# Mutating a nanobody against ribosomal protein uS8

This site on small ribosomal subunit protein uS8 posed a problem of mixed chemistry. Acidic and basic side chains lay among methionines and aromatic rings, while glycine-containing loops offered exposed backbone. A binder had to cover the greasy patches without leaving the neighbouring polar groups buried and unpaired.

Target sequence: MVNDPIGDMLAQIKNAYMAGKPVVAIPHSKMKEAVVRILAEEGYLASVAVKGEQVRKRLELTLRYEGSASALTDLKRKSKPGLRVYVGMSAIPSVVGGMGVAILSTPQGIMTGKQAKSRHIGGELLCEVW

Starting nanobody (VHH) sequence: QVQLVESGGGSVQAGGSLRLSCAASGSISSFNLVGWFRQAPGKEREGVAALMIARGKTYYANSVKGRFTVSLDNAKNTVYLQMNSLKPEDTALYYCAALPRIVSISHNFDESAYWGQGTQVTVSA

Predicted structure:
């Protein structure tokens, strides 16, 4: 039984990019949807679609390429079961000199590090993406 | 084997302009990210401006927004940094960097990226 659904989803996305796949499907959850919608807004995915209903509900993620270039280069899972990572506003990392994205879970929802800083809040550092 | 060669650095008075060039030995469209970093004496290297090719995003550091413009010429396989309204605090060694395709083994950015040797920009008051 998998106890890190976010980590598993991130690994599936990276693996799909490494394999050059056009689409990957993930079982739906509200938290997964929030993360992948940020990835799409930040340009790491071409689109996010919710398909199916109830127990068959899935996220269909369209990967983003330009020629041989991929939108995603790498990602690092930060906070995980057994070793949670929390950061205050001033400790939110600048990913790749500001060119990447940190994604946090905060009391106001899942958001980018830049959004959290603008709201003067910290949270659980879920991942870094670039 | 990828080589990045910067040019266009130099000395200029505050308020002036410079245009940096970075020519790549491989096809620039095969990189996920191409852009510019800088390091001033006694400071950490910081991102300045970048094109994220497949992401379709352009990054600018807050300190350079509105003054610097990054652009790409695919035909010349060259990325440019147009620097206008230069200030003394822009004085730094400027590096071109390129990030290859998705990596199978996770490394930090510095280890995954190709770097130029840098070109000095000096802005006098």
């Amino acid at each position: 039984m998998v106890n890190d659904p976010i980590g598993d989803m991130l690994a599936q996305i990276k693996n799909a990019y490494m394999a050059g796949k056009p689409v990957v499907a993930i079982p739906h959850s509200k938290m997964k949807e929030a993360v992948v919608r940020i990835l799409a807004e930040e340009g790491y995915l071409a689109s996010v679609a919710v398909k199916g209903e109830q127990v068959r509900k899935r996220l269909e993620l369209t990967l983003r390429y330009e020629g041989s270039a991929s939108a995603l280069t790498d990602l690092k899972r930060k906070s995980k079961p057994g070793l949670r990572v929390y950061v205050g506003m001033s400790a939110i990392p600048s990913v790749v000199g500001g060119m990447g994205v940190a994604i946090l879970s905060t009391p106001q929802g899942i958001m980018t590090g830049k959004q959290a800083k603008s709201r003067h809040i910290g949270g659980e550092l879920l991942c870094e993406v670039w | 084997q990828v080589q990045l060669v910067e040019s266009g650095g130099g000395s200029v008075q505050a308020g002036g302009s410079l245009r940096l060039s970075c020519a790549a030995s491989g096809s620039i469209s095969s990189f996920n990210l191409v852009g510019w970093f800088r390091q001033a004496p006694g400071k950490e290297r910081e991102g300045v401006a970048a094109l994220m090719i497949a992401r379709g995003k352009t990054y600018y550091a807050n300190s350079v927004k509105g003054r610097f413009t990054v652009s790409l010429d695919n035909a010349k396989n060259t990325v440019y940094l147009q620097m206008n309204s230069l200030k003394p605090e822009d004085t730094a060694l400027y590096y071109c960097a390129a990030l290859p395709r998705i990596v199978s083994i996770s490394h930090n950015f510095d280890e995954s990226a190709y770097w130029g040797q840098g070109t000095q920009v000096t802005v006098s008051a």

All structures and binding effects described here were computed, not measured. Residues are numbered sequentially along each chain, not by an antibody scheme, and CDR1 to CDR3 are the nanobody's binding loops. Each step mutated the best design so far and was compared with it.

## Step 1: V103→T

V103, in CDR3, only grazed target K14, T73 and D74. With V103→T, the complex was predicted to form more readily, and the mutation was kept. Threonine merely brushed target M18, so contacts did not explain the gain. A hydroxyl in place of a methyl may have suited a position at the interface's edge.

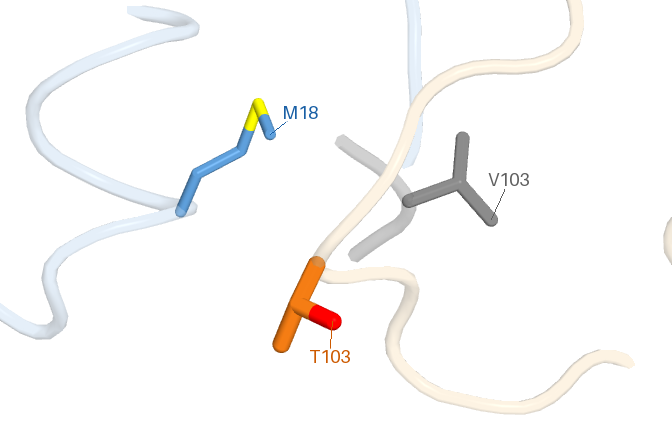
V103→T near target M18, with the old binder laid onto the new pose, the old side chain gray, the new one orange and the target residue blue. Throughout, dashed lines are the polar contacts of just the one model drawn; some don't hold up in repeat predictions, and the text doesn't count them.

## Step 2: F31→L and I102→G

F31 in CDR1 brushed target A69, and I102 in CDR3 rested on target T73. When both mutations were introduced, the modelled complex was weaker, and they were dropped. Neither new residue held a steady contact, and the binder sat differently. Glycine may have loosened CDR3, though its effect could not be separated from the leucine's.

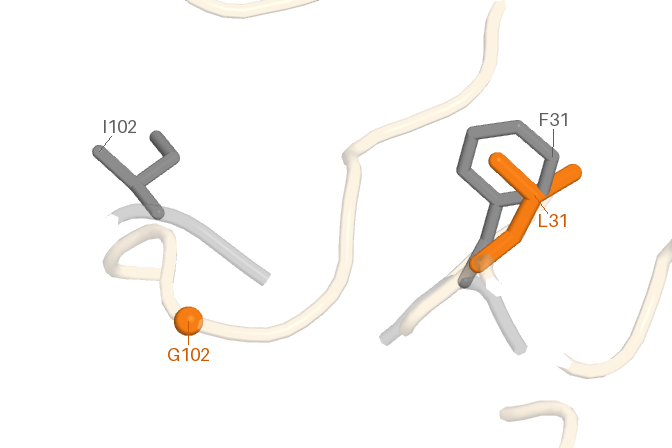
I102→G and F31→L, with the old binder laid onto the new pose.

## Step 3: K57→R and R101→K

K57 in CDR2 lay against target E42, while R101 in CDR3 hydrogen-bonded to the backbone of target Y17 and S68. The double mutant underperformed the best design so far in predicted binding and was set aside. R57 added backbone hydrogen bonds with target E41 and E42 but approached the positively charged target R64. K101 only skimmed target S68. Repulsion, or the loss of R101's bonds, may have outweighed the gains.

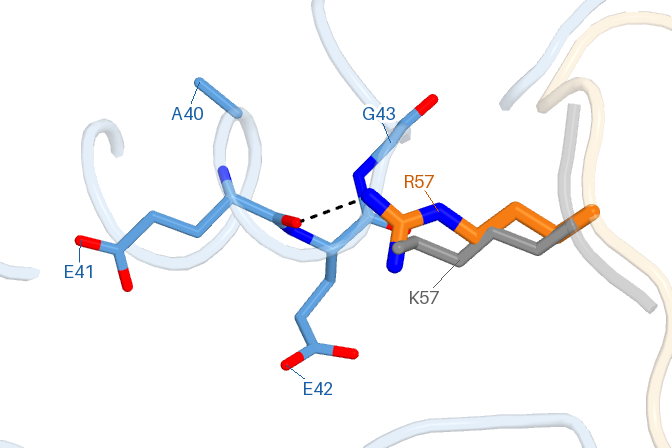
K57→R beside target E41, E42 and G43.

## Step 4: I53→R and I102→A

I53 in CDR2 leaned on target E66 and A69, and binder I102 on target T73. Together the mutations raised the computed affinity, and both were carried forward. A102 still reached target T73, while R53 made only glancing contact with target E66. Arginine's charge may have suited that acidic neighbour, but the contacts offered no clear explanation.

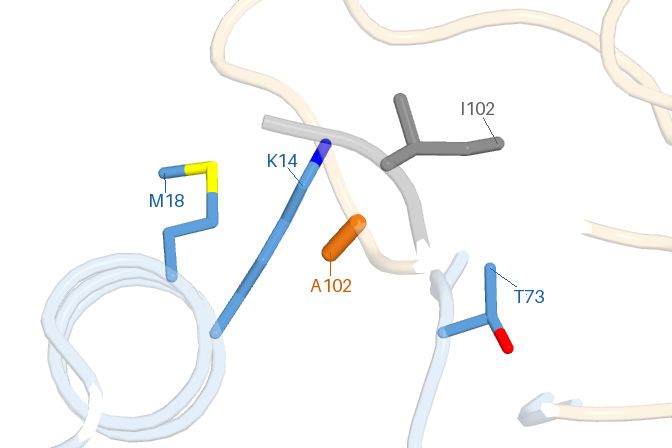
I102→A near target K14, M18 and T73.

## Step 5: S30→W and I105→W

S30 in CDR1 scarcely met target S68 and A69, and I105 in CDR3 grazed target K14. In this variant the binder's predicted hold was stronger, and both tryptophans stayed.

W30 settled against target E66 and G67. W105 covered target A11, K14, M18 and L75 and hydrogen-bonded to N15, while binder S104 gained a backbone bond to target K14. Tryptophan offers a broad nonpolar face and an NH donor, which probably suited this mixed surface. Neither mutation was tested alone.

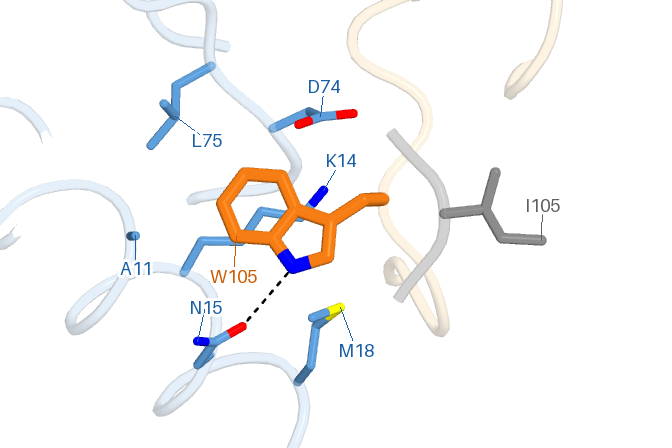
I105→W among target A11, K14, N15, M18 and L75.

## Step 6: A54→K

A54 in CDR2 nestled among target Y65, E66, A69, S70 and A71, its backbone hydrogen-bonded to target R64. With A54→K, the complex was predicted to form far less readily, so alanine stayed. Lysine found no lasting contact and the pose changed, suggesting that this target loop had no room for a long side chain.

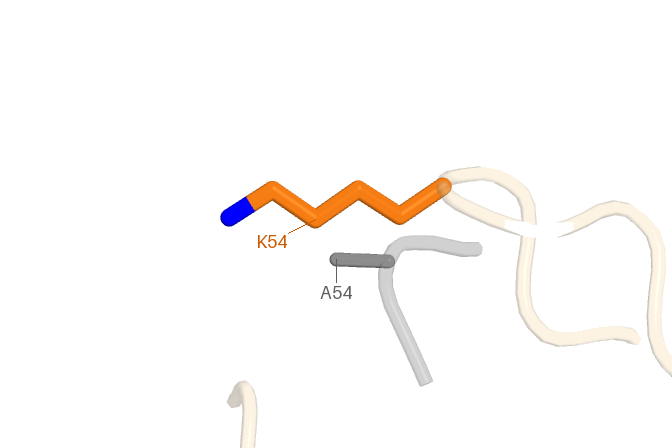
A54→K, with the old binder laid onto the new pose.

## Step 7: R55→Y and S106→G

R55 in CDR2 formed a salt bridge with target E42 and hydrogen bonds to target Y44, R64 and the backbone of E42 and M99. S106 in CDR3 hydrogen-bonded to target D74. Once both were replaced, the computed complex was much weaker, and the pair was discarded. The binder could no longer be placed reliably. Tyrosine's inability to reproduce arginine's charged network was a plausible cause, though losing the serine hydroxyl may have contributed.

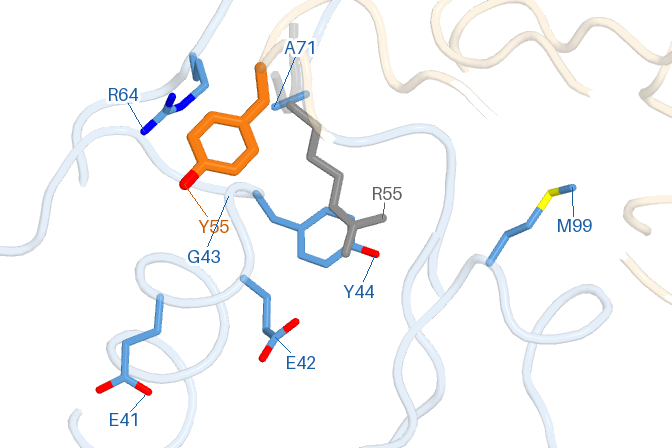
R55→Y with target E42, Y44, R64 and M99.

## Step 8: M52→L and W105→I

M52 in CDR2 lightly touched target M99, while binder W105 spanned the patch around target K14 and M18. The binder carrying both mutations fell short of the best design so far in predicted binding and was not kept. L52 stayed marginal, I105 only grazed target K14, and binder S104 and S106 lost their hydrogen bonds to the target. Removing the indole ring seemed the likelier cause.

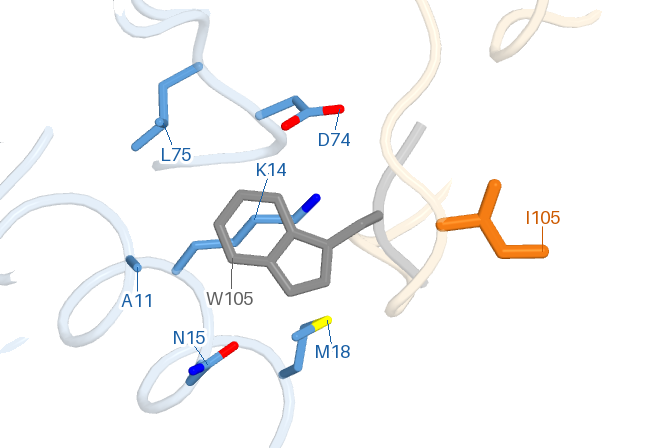
W105→I among target A11, K14, N15, M18 and L75.

## Step 9: Y59→K and A102→M

Y59 in CDR2 lay across target G98 and M99 and hydrogen-bonded to the G97 backbone. Binder A102 touched target T73. The pair lowered the predicted affinity sharply and was dropped. K59 bonded to the target G98 backbone but sat near the like charge of target K114. M102 gained contacts, yet binder L33 left target M99 and binder S104 lost its bond. Repulsion, crowding or both may have been responsible.

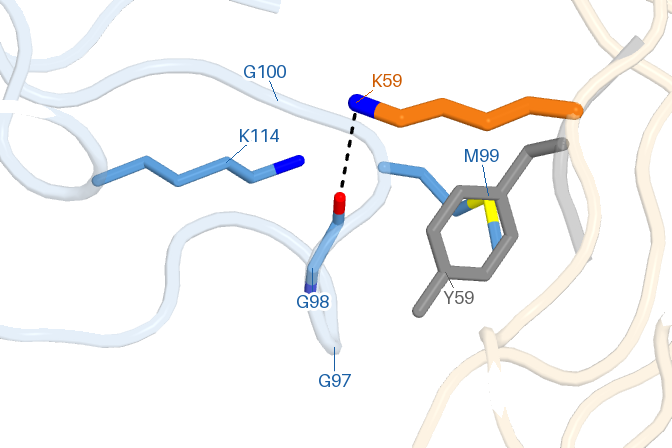
Y59→K beside target G97, G98, M99 and K114.

## Step 10: L99→K and A102→V

L99 and A102, both in the binder's CDR3, rested on target T73. This variant's modelled hold was far weaker, and neither mutation was retained. K99 still met target T73, but V102 made only faint contacts. Binder W105 lost target N15 and M18, and binder S106 lost target D74. The added charge or branching may have displaced the rest of the loop.

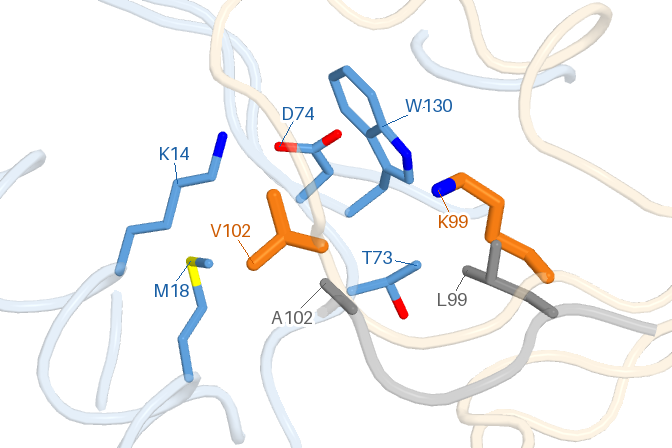
A102→V and L99→K near target K14, M18, T73 and D74.

## Step 11: R55→K and N108→T

Binder R55 held its network around target E42 and Y44, while N108 in CDR3 skimmed target D74 and W130. With these mutations the complex was expected to form much less readily, and both were rejected. No dependable pose emerged. Lysine preserved the charge, so arginine's flat group of several hydrogen-bond donors may have mattered, although N108→T could have shared the blame.

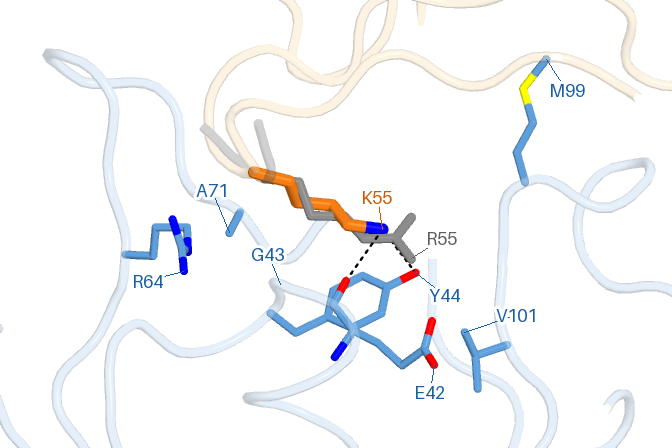
R55→K with target E42, Y44, R64 and M99.

## Step 12: F109→S

F109 in CDR3 pressed against target V96 and W130. When serine replaced it, the predicted complex was far weaker, so phenylalanine remained. S109 still reached both residues, but binder H107 lost its hydrogen bonds with target D74 and L75, and binder W105 slipped off target M18. The ring probably both covered nonpolar surface and braced CDR3.

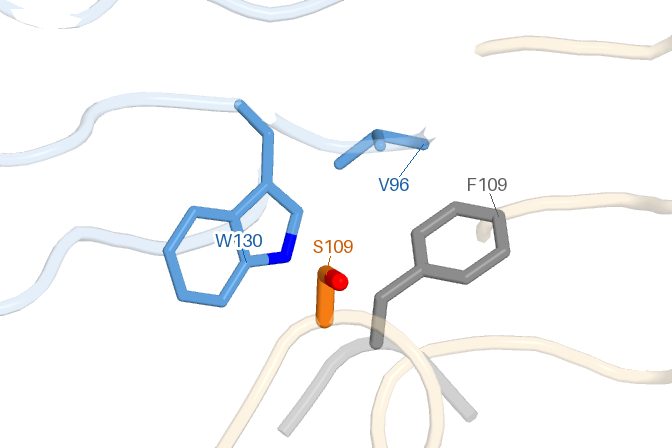
F109→S beside target V96 and W130.

## Step 13: N32→E

N32 in CDR1 hydrogen-bonded to target S70 and T73. The binder carrying N32→E trailed the best design so far in computed binding and was dropped. Glutamate made no stable contact, and the pose shifted. Longer, charged and lacking the amide's donor, it probably could not take over asparagine's bonds.

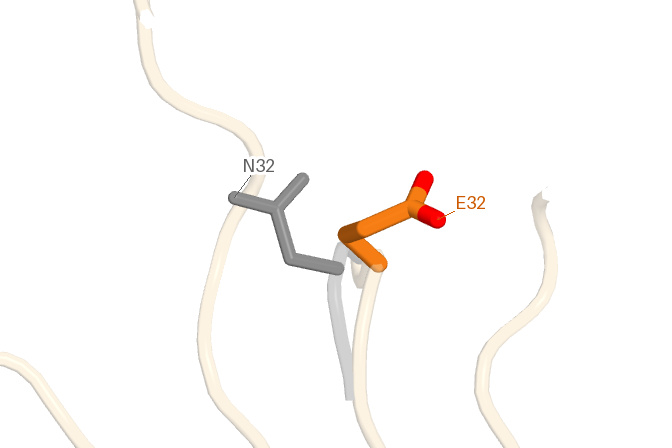
N32→E, with the old binder laid onto the new pose.

## Step 14: F31→L and Y59→F

Binder F31 grazed target A69, and binder Y59 bonded to the target G97 backbone while covering G98 and M99. The two mutations lowered the predicted affinity and were not adopted. L31 remained peripheral, while F59 kept the packing without the hydrogen bond. The missing hydroxyl was a plausible cause, but F31→L was never tested alone.

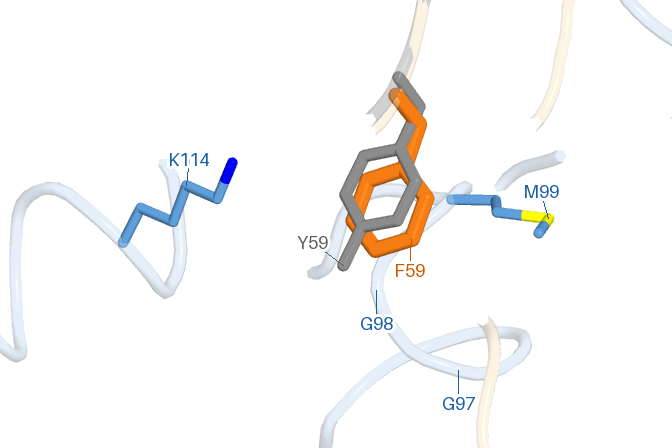
Y59→F beside target G97, G98 and M99.

## Step 15: K57→S and F109→D

Binder K57 lay on target E42, and binder F109 on target V96 and W130. This variant's hold was computed to be much weaker, and it was discarded. S57 had no steady partner. D109 formed a salt bridge with target K76 but left V96 and neared the acidic target E128. The new ion pair probably could not repay the lost packing and added repulsion.

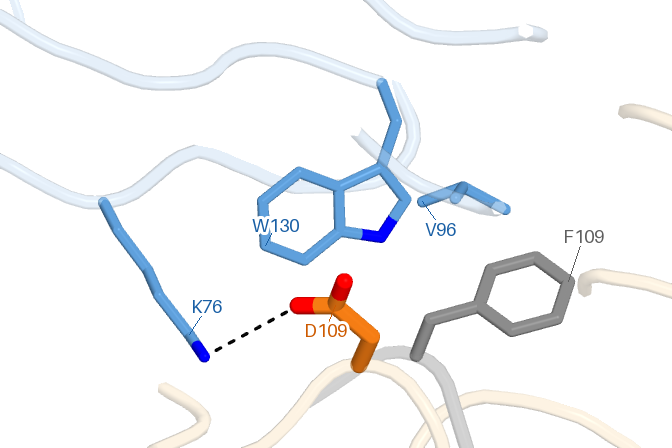
F109→D with target K76, V96 and W130.

## Step 16: W105→E and S106→Y

Binder W105 covered target A11, K14, M18 and L75, and binder S106 bonded to target D74. With both mutated, the complex was predicted to form far less readily, and the pair was dropped. E105 made no lasting contact despite the positive target K14 in that patch, and Y106 only brushed target K14 and D74. Binder S104 and H107 also lost hydrogen bonds, suggesting that this stretch of CDR3 had loosened.

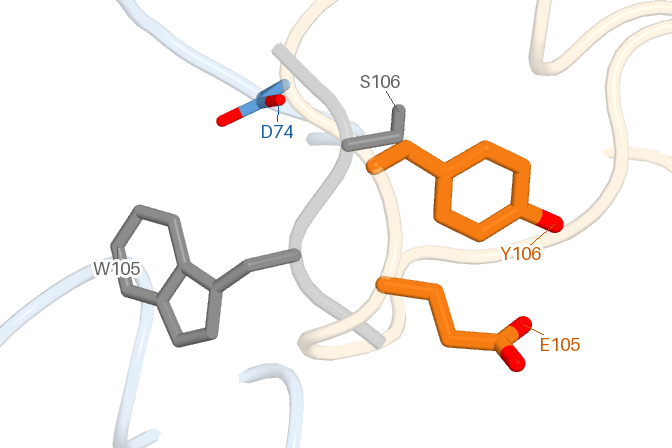
W105→E and S106→Y near target D74, with the old binder laid onto the new pose.

## The resulting design

The best design overall came from step 5 and carried S30→W, I53→R, I102→A, V103→T and I105→W. Its predicted binding was far better than the starting nanobody's. Its interface was modelled with confidence, and in this final model binder R53 formed a salt bridge with target E66.

Final sequence: QVQLVESGGGSVQAGGSLRLSCAASGSISWFNLVGWFRQAPGKEREGVAALMRARGKTYYANSVKGRFTVSLDNAKNTVYLQMNSLKPEDTALYYCAALPRATSWSHNFDESAYWGQGTQVTVSA

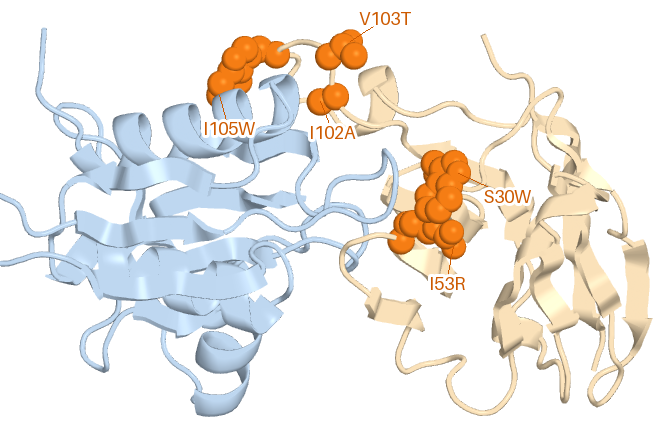
The whole final complex, with the target pale blue, the binder pale orange and side chains that differ from the start as orange spheres.

## What this target wants from a binder

Single mutations gave the clearest lessons. The predictions favored a small side chain at binder position 54 against the target's Y65–A71 loop, an amide at 32 facing target S70 and T73, an aromatic ring at 109 on target V96 and W130, and threonine over valine at 103.

Paired mutations gave less certain support to the binder's R55 beside target E42 and Y44, its W105 on the helix bearing target K14 and M18, and its Y59 along the target's G97–M99 loop. Favored designs also kept the hydrogen bonds of binder R101 and S106, and accommodated W30, R53 and A102.

The predictions argued against bulk at binder position 54, against replacing R55 even with lysine, and against trading the rings at 105 and 109 for smaller or acidic side chains. Variants that gained a hydrogen bond or salt bridge while placing a charge near a like one, at target R64, K114 or E128, were also disfavored.